# Reading a nanobody interface, edit by edit

The surface we are looking at is a set of strands bordered by loops, with nonpolar side chains lying among polar and charged ones. It belongs to our target, a chordate protein with a papain-like peptidase C1A domain, and a nanobody is modelled over it. Nobody has measured binding here: every structure and outcome comes from computation.

Target: MEQAFAYIKDNGGIDTEECYPYRAEVLQRAVGTIGPISVSIDASLASFRHYSHGVYDDPKCSPIKENHGVLAVGYGSSNGSDYWLVKNSWGTEWGMEGYIMMSRNKHNHCGIATAAVYPVV

Starting nanobody: QVQLQESGGGLVQSGGSLRLSCAASRNDVDFVILGWYRQAPGNQRELVASIVLPDYIEYVDSVKGRFTISRDIAENTVYLQMNSLNPEDTAVYYCKGYDPRDPDIAAYWGKGTQVTVSS

Predicted structure:
């Protein structure tokens, strides 16, 4: 468990197509098998702050900047768009009852798969 | 358009139980976030419980241990089992759903079902 966490962190500085799909698959399995996973994202954009609904996809959202901790609680697909279900900490008036759907499998959008922290059993 | 329909409300004595159901009017919707809300007279509508795919569940503190949210994915139905009811639980209960496939509608609301708990 700790070695897997360390591996994800150590490889977060190299962003190749092969590295990104591997980290995304690890996070997807973790969310599906362990439950909610702490992640860090780029939440600096106005589009994120004013998010209300739908799948969030802003090409300016950085796969490298990690400035906000949130909780990945699920994932899904709709109309060809993959997404993460993410619980934010800005109250239930923001987004969809405090949740956001963030693009998944799209070049590590907002850096969500880079620095996941798994709970130790 | 899709409508949510609540059922199972009614009058119950303090300490009793009720089970609320919420179903979509059509089977072709895919709600990823479903919730129960309640509104007592003179108050704002408040979240009671939510379930997010696949099975992330949250409750407001006042109902923890007494209420249980669950869903039937095949029937596209969400339930709220309410045990150990007290008069402060008296309210109109609404369900709410979010379907990511409908970009024009942020959320779907049910019409509500009355729950009345007598002392």
């Amino acid at each position: 468990m700790e070695q897997a966490f360390a591996y994800i962190k150590d490889n977060g500085g190299i962003d190749t197509e092969e590295c990104y799909p591997y980290r995304a698959e690890v996070l997807q399995r973790a969310v599906g098998t362990i439950g909610p996973i702490s992640v860090s994202i780029d939440a600096s954009l106005a589009s994120f702050r004013h998010y209300s609904h739908g799948v969030y996809d802003d090409p300016k959202c950085s796969p490298i900047k990690e400035n906000h901790g949130v909780l990945a609680v699920g994932y899904g697909s709709s109309n060809g768009s993959d997404y993460w279900l993410v619980k934010n900490s800005w109250g239930t008036e923001w987004g969809m009852e405090g949740y956001i759907m963030m693009s998944r499998n799209k070049h590590n959008h907002c850096g969500i798969a880079t620095a996941a922290v798994y709970p130790v059993v | 358009q899709v409508q949510l329909q609540e059922s199972g409300g009614g009058l119950v004595q303090s300490g009793g139980s009720l089970r609320l159901s919420c179903a979509a009017s059509r089977n072709d919707v895919d709600f990823v976030i479903l919730g129960w809300y309640r509104q007592a007279p003179g108050n704002q509508r408040e979240l009671v419980a939510s379930i997010v795919l696949p099975d992330y569940i949250e409750y407001v503190d006042s109902v923890k241990g007494r209420f249980t949210i669950s869903r039937d994915i095949a029937e596209n139905t969400v339930y709220l089992q309410m045990n150990s009811l007290n008069p402060e639980d008296t309210a109109v209960y609404y369900c709410k759903g979010y379907d990511p496939r409908d970009p024009d509608i942020a959320a779907y609301w049910g019409k509500g079902t009355q729950v009345t708990v007598s002392s």

Numbering runs sequentially along each chain rather than by an antibody scheme. The binder's CDR1 and CDR2 cover the target's L85 and Y99, while CDR3 reaches the loops around the target's H53, N79 and E97. Every edit is in the binder, and each mutant is compared with the baseline, the best design so far.

## 1. L53Y + Y98S

At first pass, L53Y + Y98S seems to hurt predicted binding. In CDR2, L53 only grazes the target's V73, G74 and L85. In CDR3, Y98 lies against the target's M96 and E97 and hydrogen-bonds to E97. The mutant cannot be placed reliably. Losing the ring may matter, but so may the added bulk at 53.

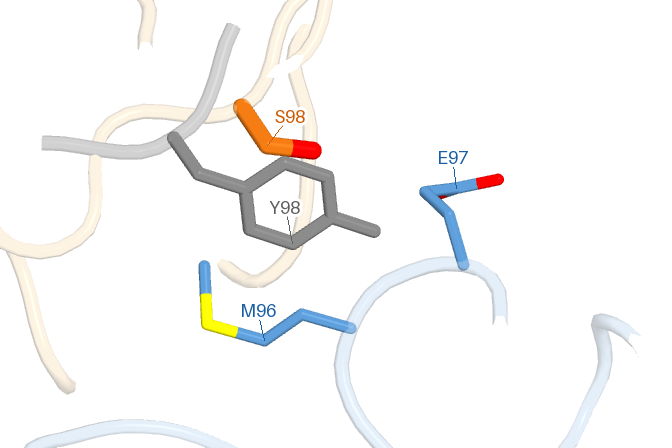
Y98S beside the target's M96 and E97, with the old side chain gray, the new one orange and target residues blue. Dashes in these pictures mark polar contacts in a single prediction; the text counts only contacts that most of the models share.

## 2. P100T + I105V

Where P100T + I105V is made, predicted affinity climbs, and this becomes our baseline. Both positions are in CDR3. P100 rests on the target's S78, Y83 and M101; threonine keeps S78 and Y83 and adds backbone hydrogen bonds to S78 and N79. Unlike proline, it has a backbone NH to offer. V105 meets the target's G54 and M101, where isoleucine has no lasting contact.

The loop also resettles: binder D102 and D104 gain backbone hydrogen bonds to the target's N79 and H53, respectively, while binder P103 and A106 release H53. The edits share the credit.

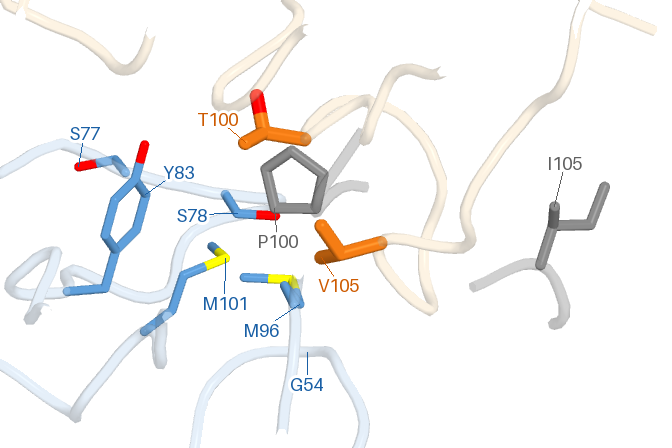
P100T + I105V with the target's G54, S78, Y83 and M101.

## 3. V52L + P103F

If we make V52L + P103F, the baseline is expected to remain by far the better binder. V52 in CDR2 sits against the target's L85 and Y99, while P103 in CDR3 just brushes the target's N79. No dependable pose emerges. Leucine may crowd the nonpolar patch, or removing proline may loosen the loop.

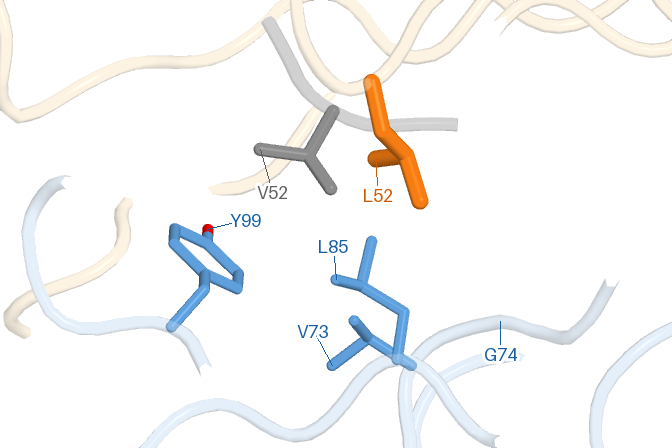
V52L near the target's V73, G74, L85 and Y99.

## 4. V52E

Introducing V52E sharply decreases predicted affinity, leaving no trustworthy pose. Here the edit stands alone. It swaps a compact hydrocarbon against the target's L85 and Y99 for a carboxylate, which probably pays heavily for giving up water there.

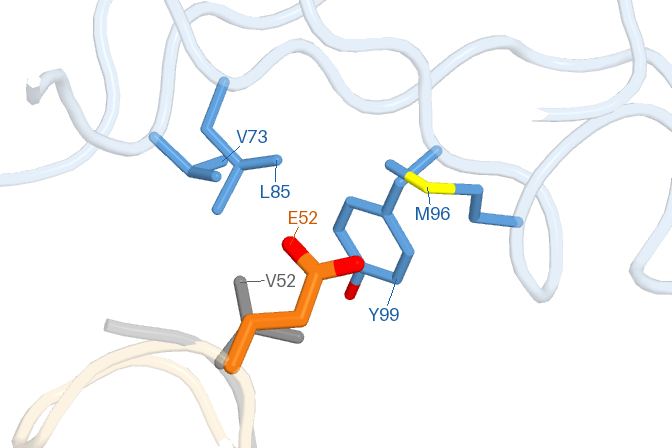
V52E laid onto the baseline's pose, with the target's V73, L85, M96 and Y99.

## 5. V52I + V105N

A quick look at V52I + V105N suggests a large loss of modelled binding. Again the placement is uncertain. Isoleucine enlarges the side chain against the target's L85 and Y99, and asparagine puts a polar amide where valine meets the target's G54 and M101. Either could be responsible.

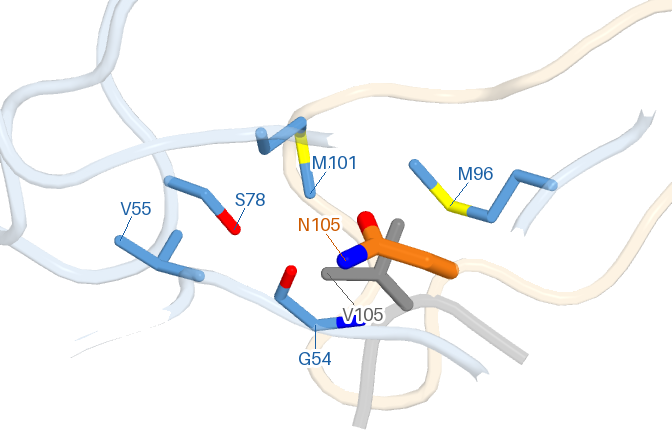
V105N near the target's G54, V55, M96 and M101.

## 6. P54G + D104Q

With P54G + D104Q, computed affinity rises, and we carry both edits forward. In CDR2, P54 skims the target's V73, and glycine has no steady partner. In CDR3, Q104 keeps aspartate's backbone hydrogen bond to the target's H53. Nearby, binder L53 settles onto the target's L85, while binder Y56 loses the target's L71. A more flexible CDR2 or the removal of a charge might help, but the contacts don't settle it.

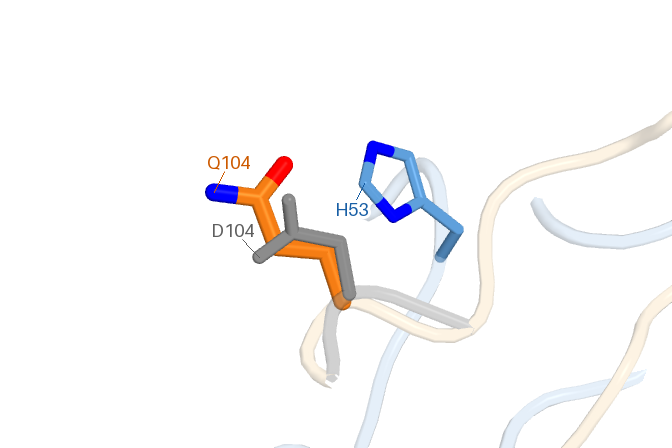
D104Q beside the target's H53.

## 7. Y98D + P103V

Should Y98D + P103V go ahead, the baseline is predicted to bind far better. The mutant has no reliable pose. P103 has only a glancing contact with the target's N79 to lose. Aspartate at 98, though, removes the ring from the target's M96 and would bring negative charge near its E97. That is a plausible cause, though not an isolated one.

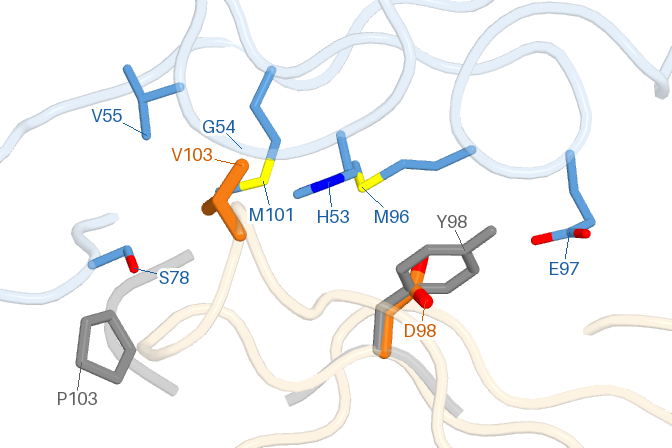
Y98D + P103V laid onto the baseline's pose, with the target's H53, M96 and E97.

## 8. R101W

Introducing R101W greatly lowers predicted affinity. Tryptophan lies against the target's N79, which this CDR3 arginine hardly reaches. Binder L53 also gains the target's Y75, and binder T100 a hydrogen bond to its S78. But the binder's D102 and Q104 lose their backbone bonds to N79 and H53, and its V105 leaves the target's G54. The large ring apparently gains local contact at the loop's expense.

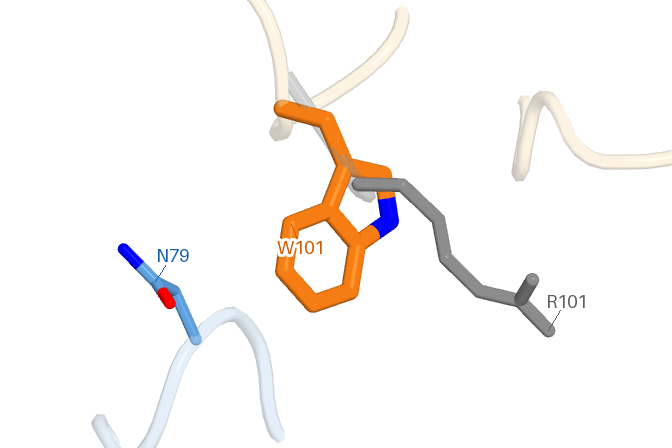
R101W beside the target's N79.

## 9. Y98V

On a first reading, Y98V seems to hurt modelled binding badly, and the pose becomes uncertain. This time position 98 changes alone. Valine is nonpolar, but probably too short to cover the target's M96 and E97, and it has no hydroxyl for E97.

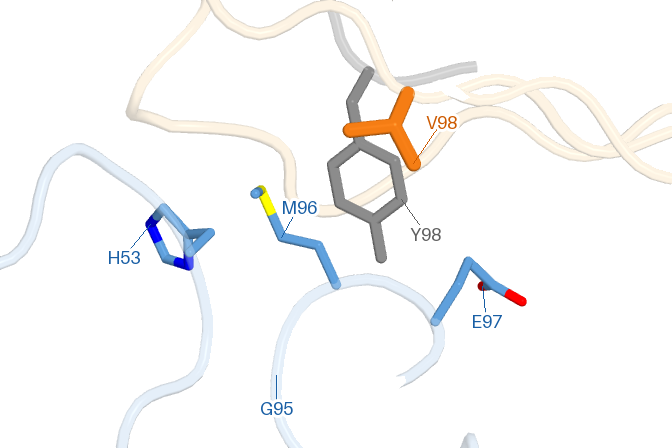
Y98V near the target's H53, G95, M96 and E97.

## 10. Y56W

Where Y56W is made, predicted affinity is roughly preserved, and we keep the baseline. In CDR2, tyrosine touches the target's P36, V73 and Y99; tryptophan retains only P36. The contacts don't explain why that costs so little.

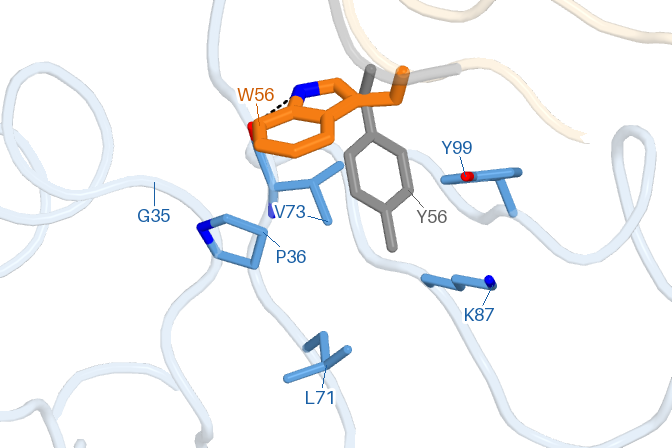
Y56W among the target's P36, L71, V73 and Y99.

## 11. D102L

If D102L is made, the baseline is expected to stay far ahead as a binder. The backbone hydrogen bond from D102 to the target's N79 dwindles to a faint touch, and binder Q104 loses its bond to the target's H53. Since these are backbone bonds, aspartate may work by holding CDR3 in shape.

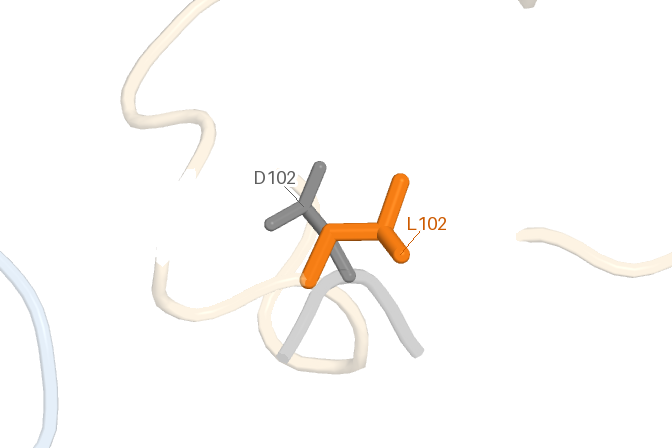
D102L, with no target residue close enough to be drawn.

## 12. Y98F + T100G

Introducing Y98F + T100G decreases predicted affinity. Phenylalanine still covers the target's M96 and E97 but drops the hydrogen bond. Glycine keeps the backbone bond to the target's S78, losing the packing there and the bond to N79.

Binder L53 and A106 pick up the target's Y75 and H53, but D102 and Q104 lose their backbone bonds, and V105 slips off the target's G54. The missing hydroxyl, a looser loop or both could be the cause.

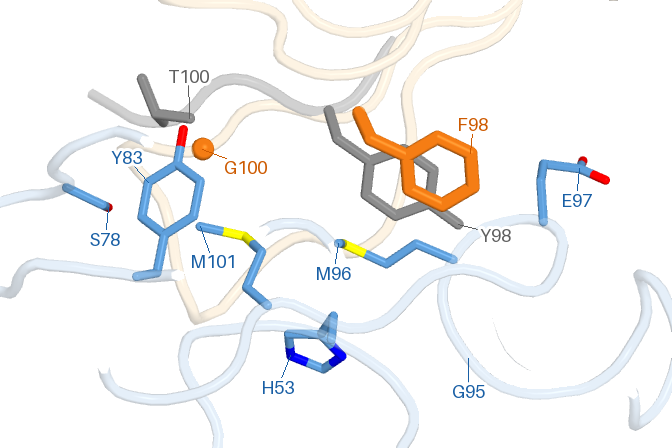
Y98F + T100G with the target's S78, Y83, M96 and E97.

## 13. V105L

At a glance, V105L seems to weaken computed binding. Leucine meets the target's G54 and M101 just as valine does, so the contacts offer no explanation. Perhaps the shorter side chain fits more comfortably.

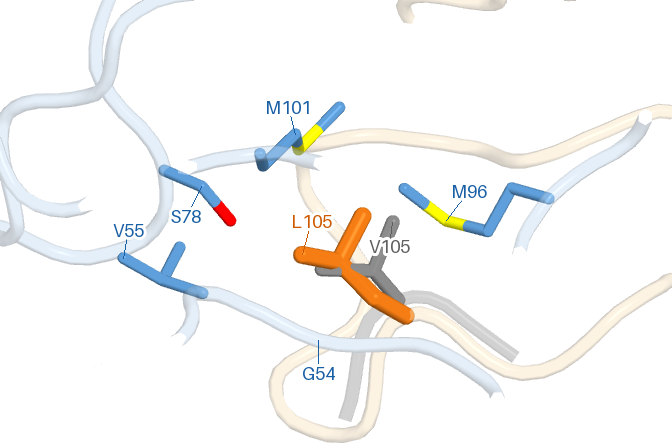
V105L near the target's G54 and M101.

## 14. L53I

With L53I, predicted affinity climbs, giving us a new baseline. Leucine by now touches the target's G74 and L85. Isoleucine keeps only L85, while binder Y56 regains the target's L71. Branching closer to the backbone may seat CDR2 better on the strands.

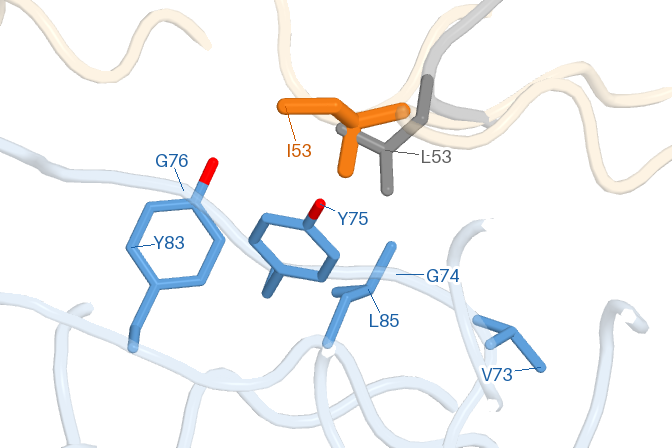
L53I near the target's V73, G74, Y83 and L85.

## 15. E58T + R101K

If E58T + R101K goes ahead, the baseline is predicted to be about matched, so it stays. In CDR2, E58 forms a salt bridge with the target's K87 and a hydrogen bond to its Y99; threonine scarcely reaches either. Lysine at 101, like arginine, only brushes the target's N79. The salt bridge looks dispensable, unless lysine compensates.

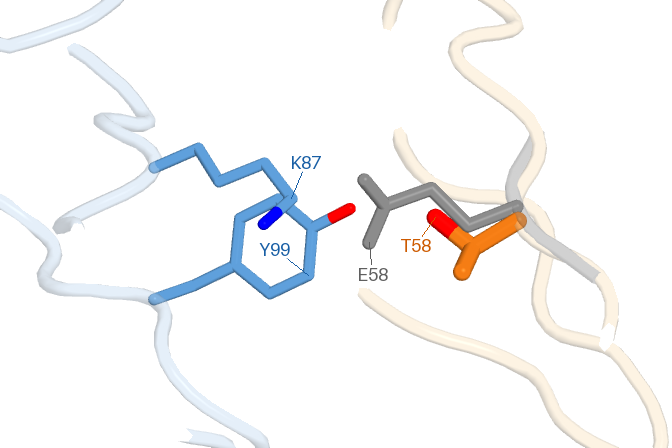
E58T beside the target's K87 and Y99.

## 16. I57T + A106P

Introducing I57T + A106P leaves predicted affinity about unchanged, and neither edit is kept. Neither CDR2 position 57 nor CDR3 position 106 holds the target steadily, before or after. Binder R101 gains a backbone bond to the target's N79 and P103 leans on it, while T100 stops packing against the target's S78, perhaps an even trade.

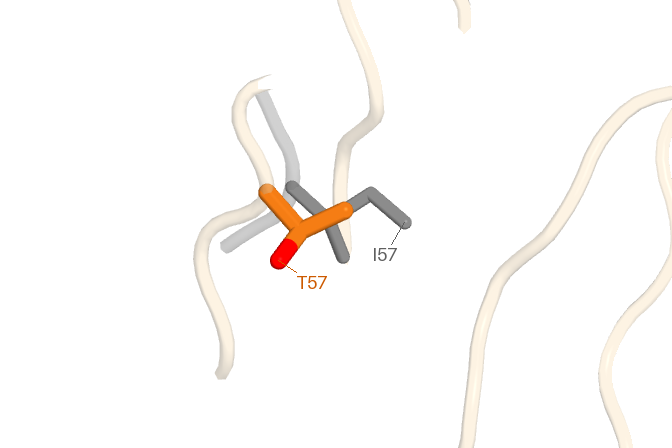
I57T, with no target residue near enough to be drawn.

## What this target wants

Our best design is mutant 14, carrying L53I + P54G + P100T + D104Q + I105V. It is predicted to bind far better than the start, with moderate confidence in the modelled interface.

Final nanobody: QVQLQESGGGLVQSGGSLRLSCAASRNDVDFVILGWYRQAPGNQRELVASIVIGDYIEYVDSVKGRFTISRDIAENTVYLQMNSLNPEDTAVYYCKGYDTRDPQVAAYWGKGTQVTVSS

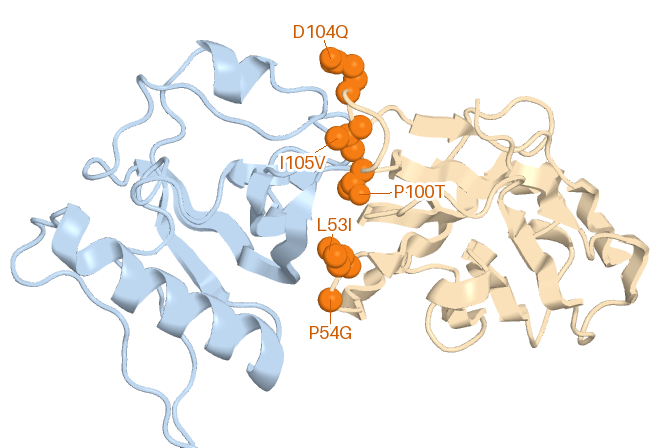
The final complex, with the target pale blue, the binder pale orange and side chains that differ from the start as orange spheres.

The predictions favor compact, branched nonpolar side chains around the target's L85 and Y99, supplied by binder V32, I33, V52 and I53. Binder 56 accepts either tyrosine or tryptophan beside the target's P36. At the target's M96 and E97, they favor tyrosine at binder 98, with framework Y37 and CDR3 K96 giving E97 further polar partners.

In the rest of CDR3, they favor T100 bonding through its backbone to the target's S78 and N79, aspartate at 102, and a small nonpolar V105 against the target's G54 and M101.

They argue against glutamate at binder 52, a small side chain at 98, tryptophan at 101, and leucine at 102 or 105. Larger side chains at 52 are suspect too, although those appear only alongside other edits.